Changing a minibinder one residue at a time

The target was the anaphase-promoting complex subunit 4 WD40 domain-containing protein from Platyhelminthes.

Target sequence: MNLELLEAFHQNYPEAADGYLERIKKDDGSKDAGCATYAITLQFNRVGSLLAIGCNDGRIEIWDHVTRRISKVLVAHAHPVCSLSWSRDSRKLLSASTDNTVSIWNVLSSACEQTFQFPCPVMKVQFNARKPDQLLVCPMRHAPVVISVPSGAPTIIQPEDENDLSIVASYDRRGRYIYTGNSKGKVCIYETKDFQLISSFKSTSAANAALNR

Starting minibinder: GPELVDSSLKVRPVPPPDDPDELRLQAVAENTRRLGGEEYSGTNRFVFTVRRDDRERFLRDLERFAREALQAPLSDEDRERLRRFLEELFRRRR

Predicted structure:
């Protein structure tokens, strides 16, 4: 580990963006090439009081669903936000982008606490509801990866028997298992304590992202 | 398992609070690991408030941060470098 001590103040220290959007404009389906801002993904927190909105311009908006007011805007990514996940206590928000990064946000402070760089665009992310030190990450055209938090240590989740590339993955609701599906309809089940494969079977709906819902 | 290829801890002052006996320091911990021929990087960020009369609390908190993010303790040399760094930063606070 190399310790670096920087003596000058960082005058342009990036503060958490707390931009107040004038309004969210719903596109009517008419697009200029890459000019219009629109929502790509939506995610309610567990209790349903807040809605996180991932935008094509890399921003994340957090709405109070009851009052229909913007609570916060995060300038989160340089590319579209593909996936969002709330922590169980609603204090953290996990985001993934085609800019190859995954970030963890402190919702109250709007600060970016952690960023993980992947070798490719990231299509899906998910907190483990039971184990706050685990993240499930689905990079494009790669096997699913579990990231240990805060270290960032990766564990690849793939069946070792056949080199099958899993294209979808999800935790179960209680965070004990990871289900993966591949393009051949094989579903594999892994235990989250040690990531050992416990079971596998064929499914006609492996392409559906709603595994074990 | 994943091979730790690189790790670093950066500490820099950020705009301080109005109290001249306080500083704010941003710590940034970065690591890079190799697994399966691919590299994976992680960055952890935290802003500490440091009091002039409780600098040792900051050193303890920073060591915890480094152990959690990098699995690496601060050496005695690192702690001494940090004490001198804080002394200089507080000397500039007037």
């Amino acid at each position: 580990m190399n310790l670096e001590l920087l003596e000058a103040f960082h005058q342009n220290y990036p503060e958490a963006a707390d931009g107040y959007l004038e309004r969210i404009k719903k596109d009517d389906g008419s697009k200029d090439a890459g000019c219009a801002t629109y929502a790509i993904t939506l995610q309610f927190n567990r209790v349903g009081s807040l809605l996180a909105i991932g935008c094509n311009d890399g921003r994340i908006e957090i709405w109070d669903h009851v009052t229909r007011r913007i609570s916060k805007v995060l300038v989160a990514h340089a590319h579209p936000v593909c996936s969002l996940s709330w922590s169980r206590d609603s204090r953290k928000l996990l985001s993934a982008s085609t800019d190859n990064t995954v970030s963890i946000w402190n919702v109250l402070s709007s600060a970016c606490e952690q960023t993980f760089q992947f070798p490719c665009p990231v299509m899906k992310v998910q907190f483990n509801a039971r184990k706050p030190d685990q993240l499930l990450v689905c990079p494009m055209r790669h096997a699913p990866v579990v990231i240990s938090v805060p270290s960032g240590a990766p564990t690849i989740i793939q069946p070792e028997d056949e080199n099958d590339l899993s294209i979808v993955a999800s935790y179960d609701r209680r965070g004990r298992y990871i289900y993966t599906g591949n393009s051949k309809g094989k579903v594999c089940i892994y235990e989250t304590k040690d990531f050992q494969l416990i079971s596998s079977f064929k499914s006609t709906s492996a392409a559906n992202a709603a595994l074990n819902r | 398992g994943p091979e730790l290829v690189d790790s670093s801890l950066k500490v820099r002052p950020v705009p301080p609070p109005d109290d001249p006996d306080e500083l704010r320091l941003q710590a940034v911990a970065e690591n890079t690991r190799r697994l399966g021929g691919e590299e994976y990087s992680g960055t952890n960020r935290f802003v500490f408030t440091v009091r002039r009369d409780d600098r040792e609390r900051f050193l303890r908190d920073l060591e915890r941060f480094a152990r959690e993010a990098l699995q690496a303790p601060l050496s005695d040399e690192d702690r001494e470098r940090l004490r001198r760094f804080l002394e200089e930063l507080f000397r500039r606070r007037r």

All structures and binding effects here are model predictions, and experiments might show something different.

The first candidate, L74I, was predicted to leave the complex about as stable as before. The binder's Leu74 sat in a loop and only grazed the target's Met1, as did isoleucine. The starting design remained the incumbent, the best so far.

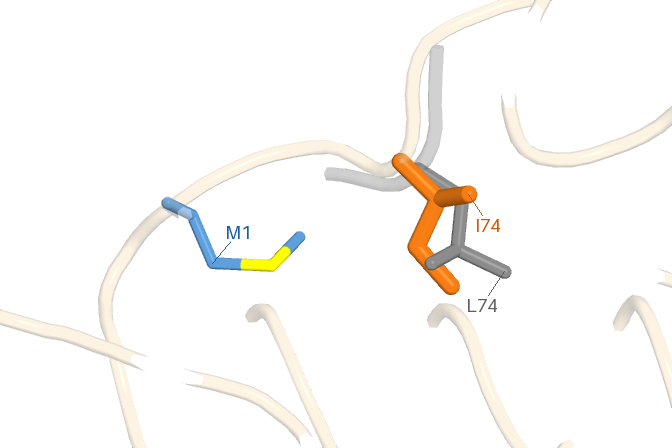
L74I near the target's Met1, with the old side chain gray, the new one orange and target residues blue. Each close-up shows one of several predicted models, with close polar atoms joined by dashes; the description keeps to bonds found in a majority of the models.

L9H was expected to reduce affinity sharply. In the binder's first strand, Leu9 had rested against the target's Met1 and Leu3 and formed backbone hydrogen bonds with Asn2 and Glu4. Histidine held no lasting contact, the binder shifted, and neighboring strand contacts disappeared. A polar ring probably suited this greasy patch poorly.

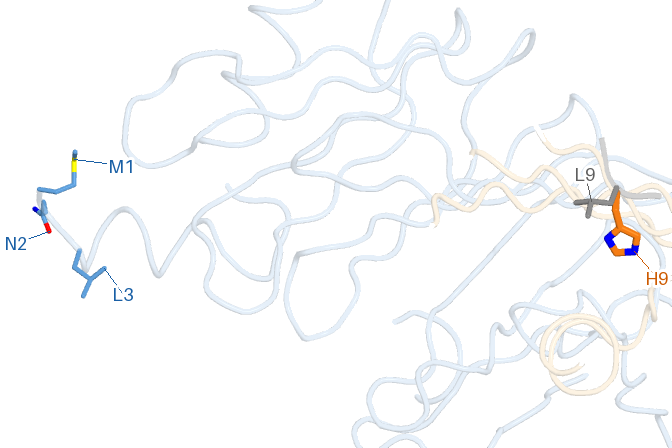
L9H with the target's Met1, Asn2 and Leu3.

E68Q was predicted to destabilize the complex severely. The binder's Glu68, in the first helix, had only brushed the target's Pro150 and Ser151, yet its neutral counterpart left the binder without a reliable placement. Such light contacts did not explain the result.

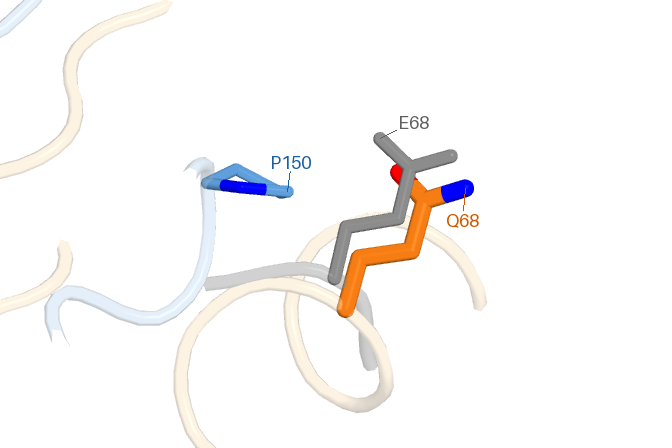
E68Q near the target's Pro150.

With L9R, affinity was expected to fall. Arginine kept none of leucine's steady contacts with the target's Met1 through Glu4, and the binder again moved. Both replacements suggested that this position needed a hydrophobic side chain to hold the strand in place.

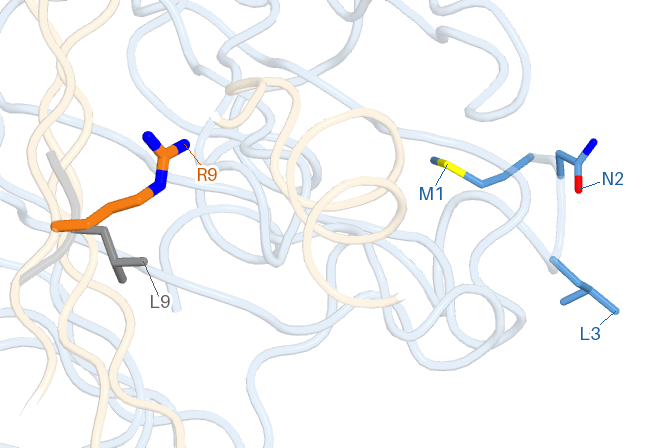
L9R with the target's Met1, Asn2 and Leu3.

Y40H was predicted to destabilize the complex greatly. From the binder's third strand, Tyr40 had lain against the target's Phe118, Pro119 and Pro154. With histidine, no dependable bound arrangement emerged, perhaps because the smaller, more polar ring could not cover that nonpolar surface.

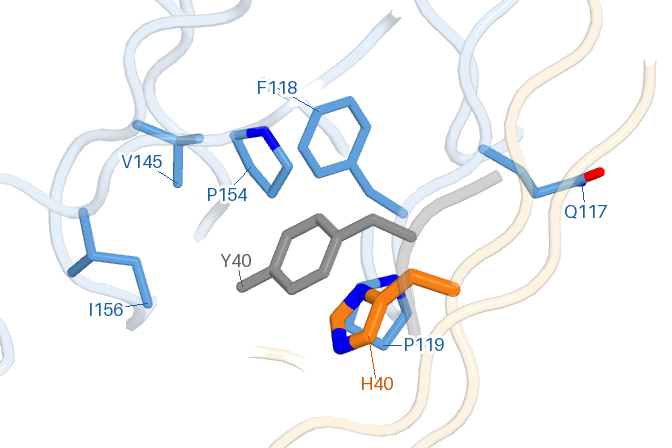
Y40H among the target's Gln117, Phe118, Pro119, Val145, Pro154 and Ile156.

Expected affinity hardly moved with N44I. The binder's Asn44, also in the third strand, had touched the target's Gln114 and hydrogen-bonded to the backbone of Pro150. Isoleucine nestled against both, and that packing may have offset the missing bond. The incumbent stayed.

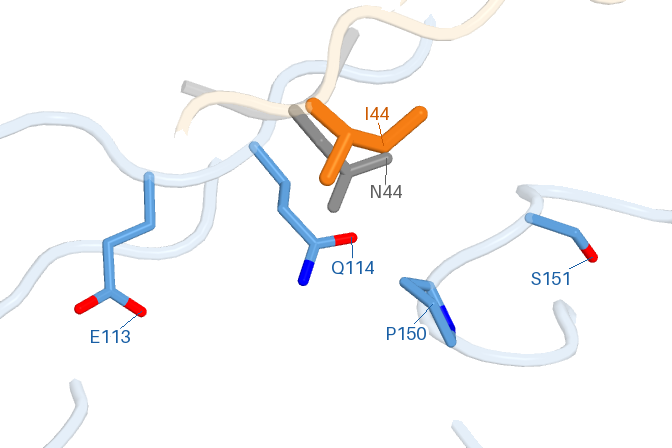
N44I with the target's Glu113, Gln114, Pro150 and Ser151.

N31H was predicted to stabilize the complex, and it became the incumbent. In the binder's second strand, histidine preserved asparagine's hydrogen bond to the backbone of the target's Ser151. Elsewhere, the binder's Gln26 and Glu38 lost their packing with the target's Tyr13 and Pro119, respectively. Nothing in these contacts accounted for the gain.

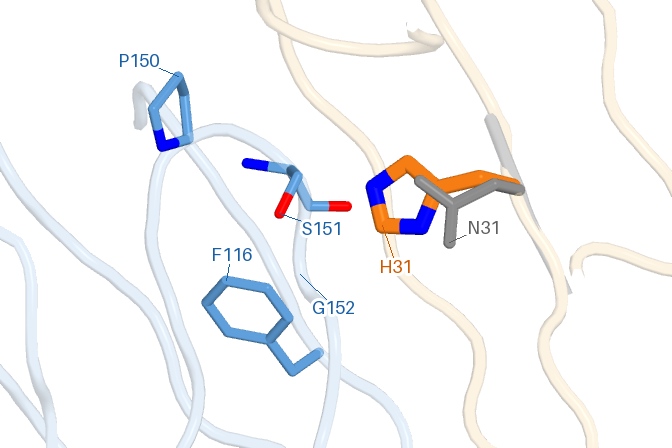
N31H with the target's Phe116, Pro150, Ser151 and Gly152.

V11I was expected to make little difference to affinity and was not kept. Like valine, isoleucine in the binder's first strand made backbone hydrogen bonds with the target's Glu4 and Leu6 and leaned on Leu5. Both side chains branch close to the backbone, a shape well suited to strands.

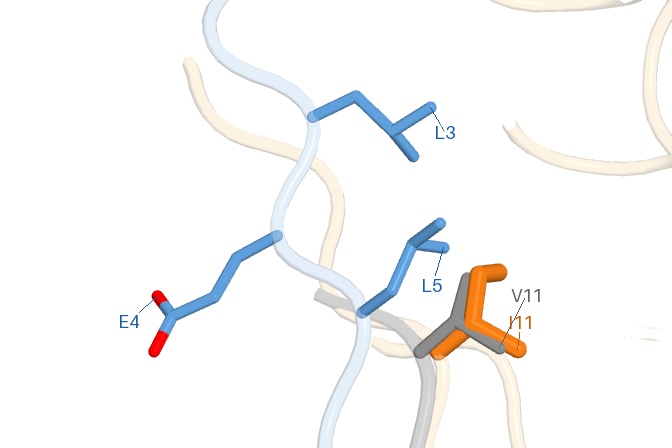
V11I with the target's Leu3, Glu4 and Leu5.

A large drop in affinity was expected from R33V. The binder's Arg33, in the second strand, had hydrogen-bonded to the backbone of the target's Ser151 and stretched across Ala153 and Pro154. The valine candidate could not be placed with confidence, plausibly because it lacked both arginine's reach and its side-chain hydrogen-bond donors.

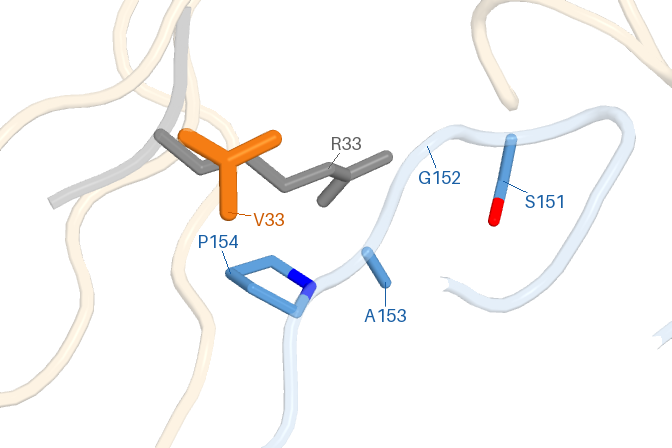
R33V laid onto the earlier design's pose, with the target's Ser151, Gly152, Ala153 and Pro154.

N44P was predicted to destabilize the complex substantially. Proline touched the target's Gln114 and Pro150 and gave up the hydrogen bond to Pro150, just as isoleucine had at no apparent cost. The likelier problem was proline's rigid ring and missing backbone NH, which could distort the binder's third strand.

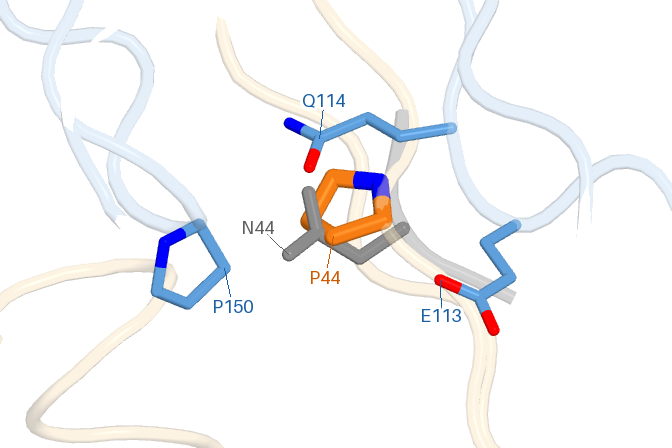
N44P with the target's Glu113, Gln114 and Pro150.

For E68F, the expectation was a steep reduction in affinity. The binder's Glu68 lay against the target's Pro150 in this incumbent, and phenylalanine left the binding arrangement uncertain. Since glutamine had done the same, the negative charge may have mattered, though the contacts did not show how.

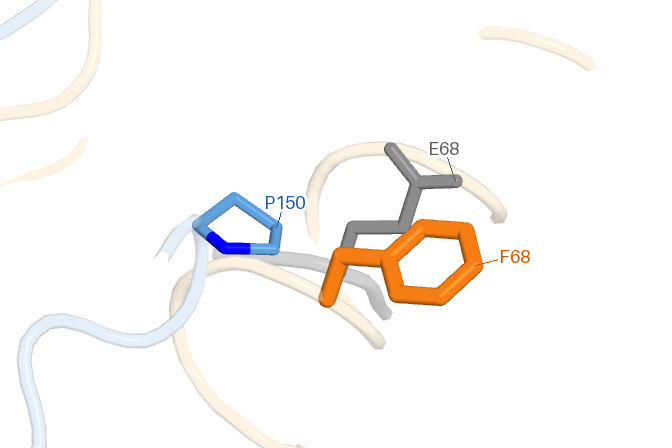
E68F beside the target's Pro150.

S41G was expected to enhance affinity and joined N31H in the new incumbent. Glycine retained serine's backbone hydrogen bonding between the binder's third strand and the target's Gln117. The binder's Ser7 gained backbone pairing with the target's Asn2, while His31 met Gly152 and Glu38 regained Pro119, although Tyr40 lost touch with Val145. Removing the side chain may have let the strands settle more comfortably.

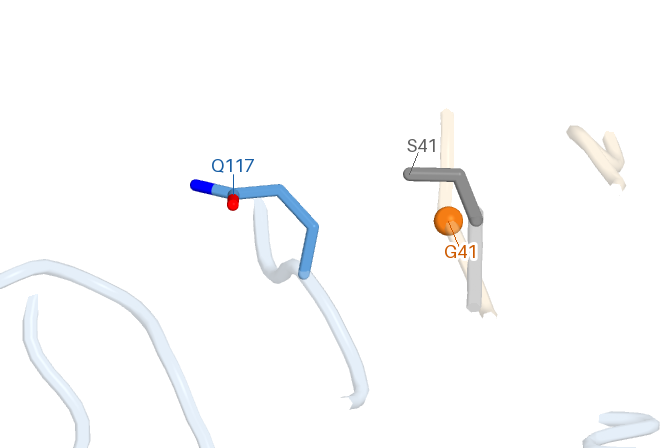
S41G opposite the target's Gln117.

S7K was predicted to destabilize the complex markedly. Lysine, in the binder's first strand, leaned on the target's Met1 instead of pairing with the backbone of Asn2, and the binder's Tyr40 came away from the target's Pro119. The long, charged side chain may have disturbed how the strand sat.

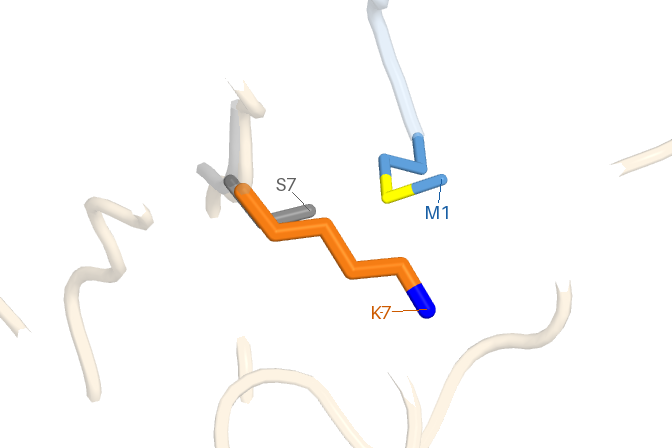
S7K beside the target's Met1.

L82A left predicted stability essentially unchanged, and the incumbent stood. In the binder's second helix, Leu82 had pressed against the target's Leu3 and Leu5. Alanine only skimmed Leu5, but the binder's Arg81 picked up contact there, possibly compensating. The binder's Ser7 also lost its pairing with the target's Asn2, so that loss alone was unlikely to explain S7K.

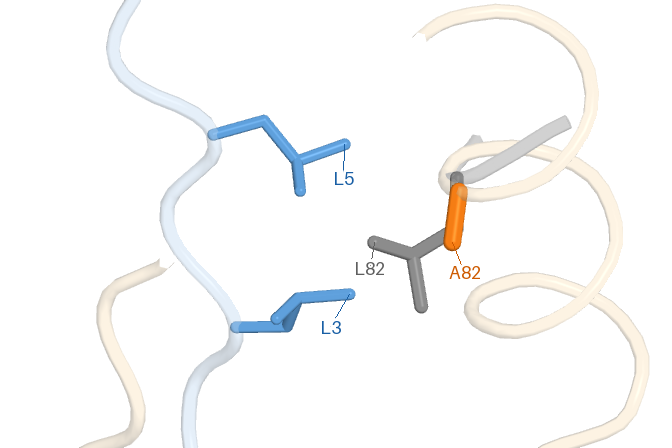
L82A with the target's Leu3 and Leu5.

L82Q was expected to reduce affinity drastically. Replacing the leucine that faced the target's Leu3 and Leu5 with glutamine yielded no trustworthy model of the complex. Given that alanine was tolerated, a polar amide among these leucines seemed more costly than lost bulk.

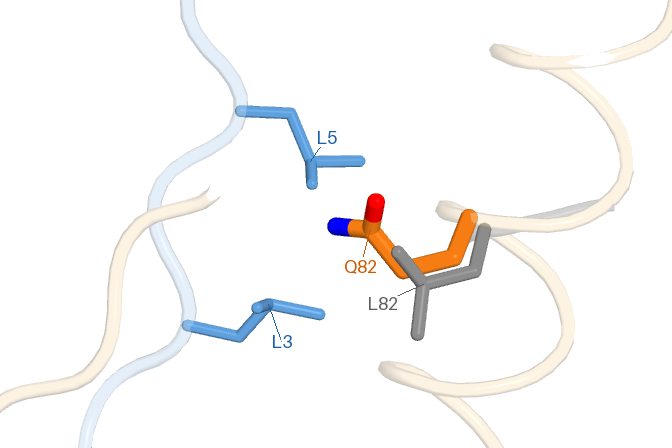
L82Q laid onto the earlier design's pose, with the target's Leu3 and Leu5.

V11F was predicted to destabilize the complex. Phenylalanine still touched the target's Leu5, but the backbone hydrogen bonds to Glu4 and Leu6 disappeared, as did the contact between the binder's Leu82 and the target's Leu5. The ring was probably too bulky for a site that accepted valine and isoleucine.

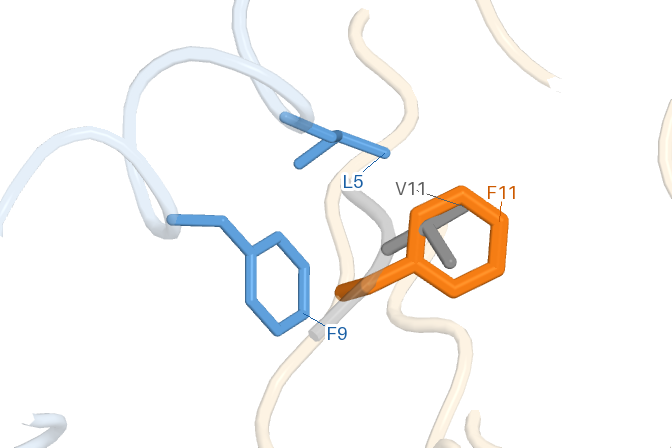
V11F with the target's Leu5 and Phe9, the old binder laid onto the new pose.

H31N was expected to enhance affinity, and it became the incumbent. The restored asparagine kept the hydrogen bond to the backbone of the target's Ser151 and shed histidine's contact with Gly152. Histidine had been favored alongside the binder's Ser41, so the preference may have depended on Gly41, but the contacts offered no clear reason.

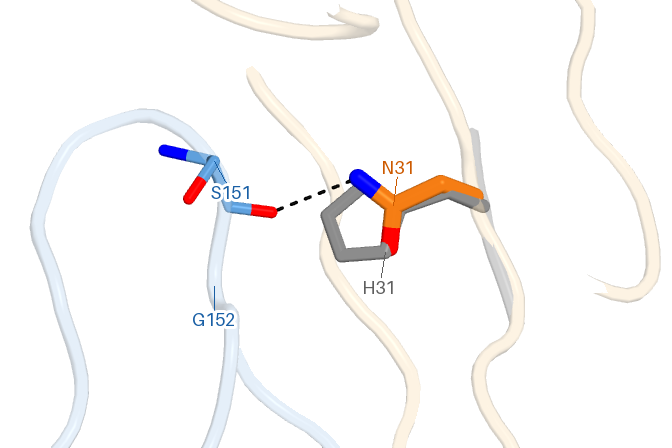
H31N with the target's Ser151 and Gly152.

That candidate was the best overall. It differed from the starting design only by S41G, yet was predicted to stabilize the complex greatly, with a confidently modelled interface.

Final minibinder: GPELVDSSLKVRPVPPPDDPDELRLQAVAENTRRLGGEEYGGTNRFVFTVRRDDRERFLRDLERFAREALQAPLSDEDRERLRRFLEELFRRRR

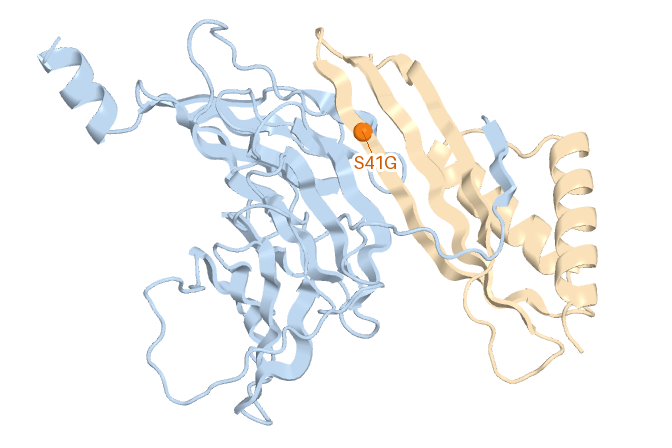
The whole final complex, with the target pale blue, the binder pale orange and the changed position 41 as orange spheres.

For this target, the predictions favored backbone pairing along two stretches. The binder's Ser7, Leu9 and Val11 paired with the target's Asn2, Glu4 and Leu6, while the binder's Gly41, Thr43 and Arg45 paired with the target's Gln117, Thr115 and Glu113. Around the first stretch, the binder did best with hydrophobic leucine at 9, valine or isoleucine at 11, and nonpolar leucine or alanine at 82. Around the second, the models preferred glycine at 41, tyrosine's large ring at 40, arginine's reach at 33 and a hydrogen-bonding side chain at 31, with asparagine ahead once Gly41 was present. Position 44 accepted asparagine or isoleucine, and glutamate was favored at 68 for unclear reasons.

The predictions argued against polar or charged replacements at binder positions 9 and 82, lysine at 7, a bulky ring at 11, proline at 44, and the smaller side chains tried at 33 and 40.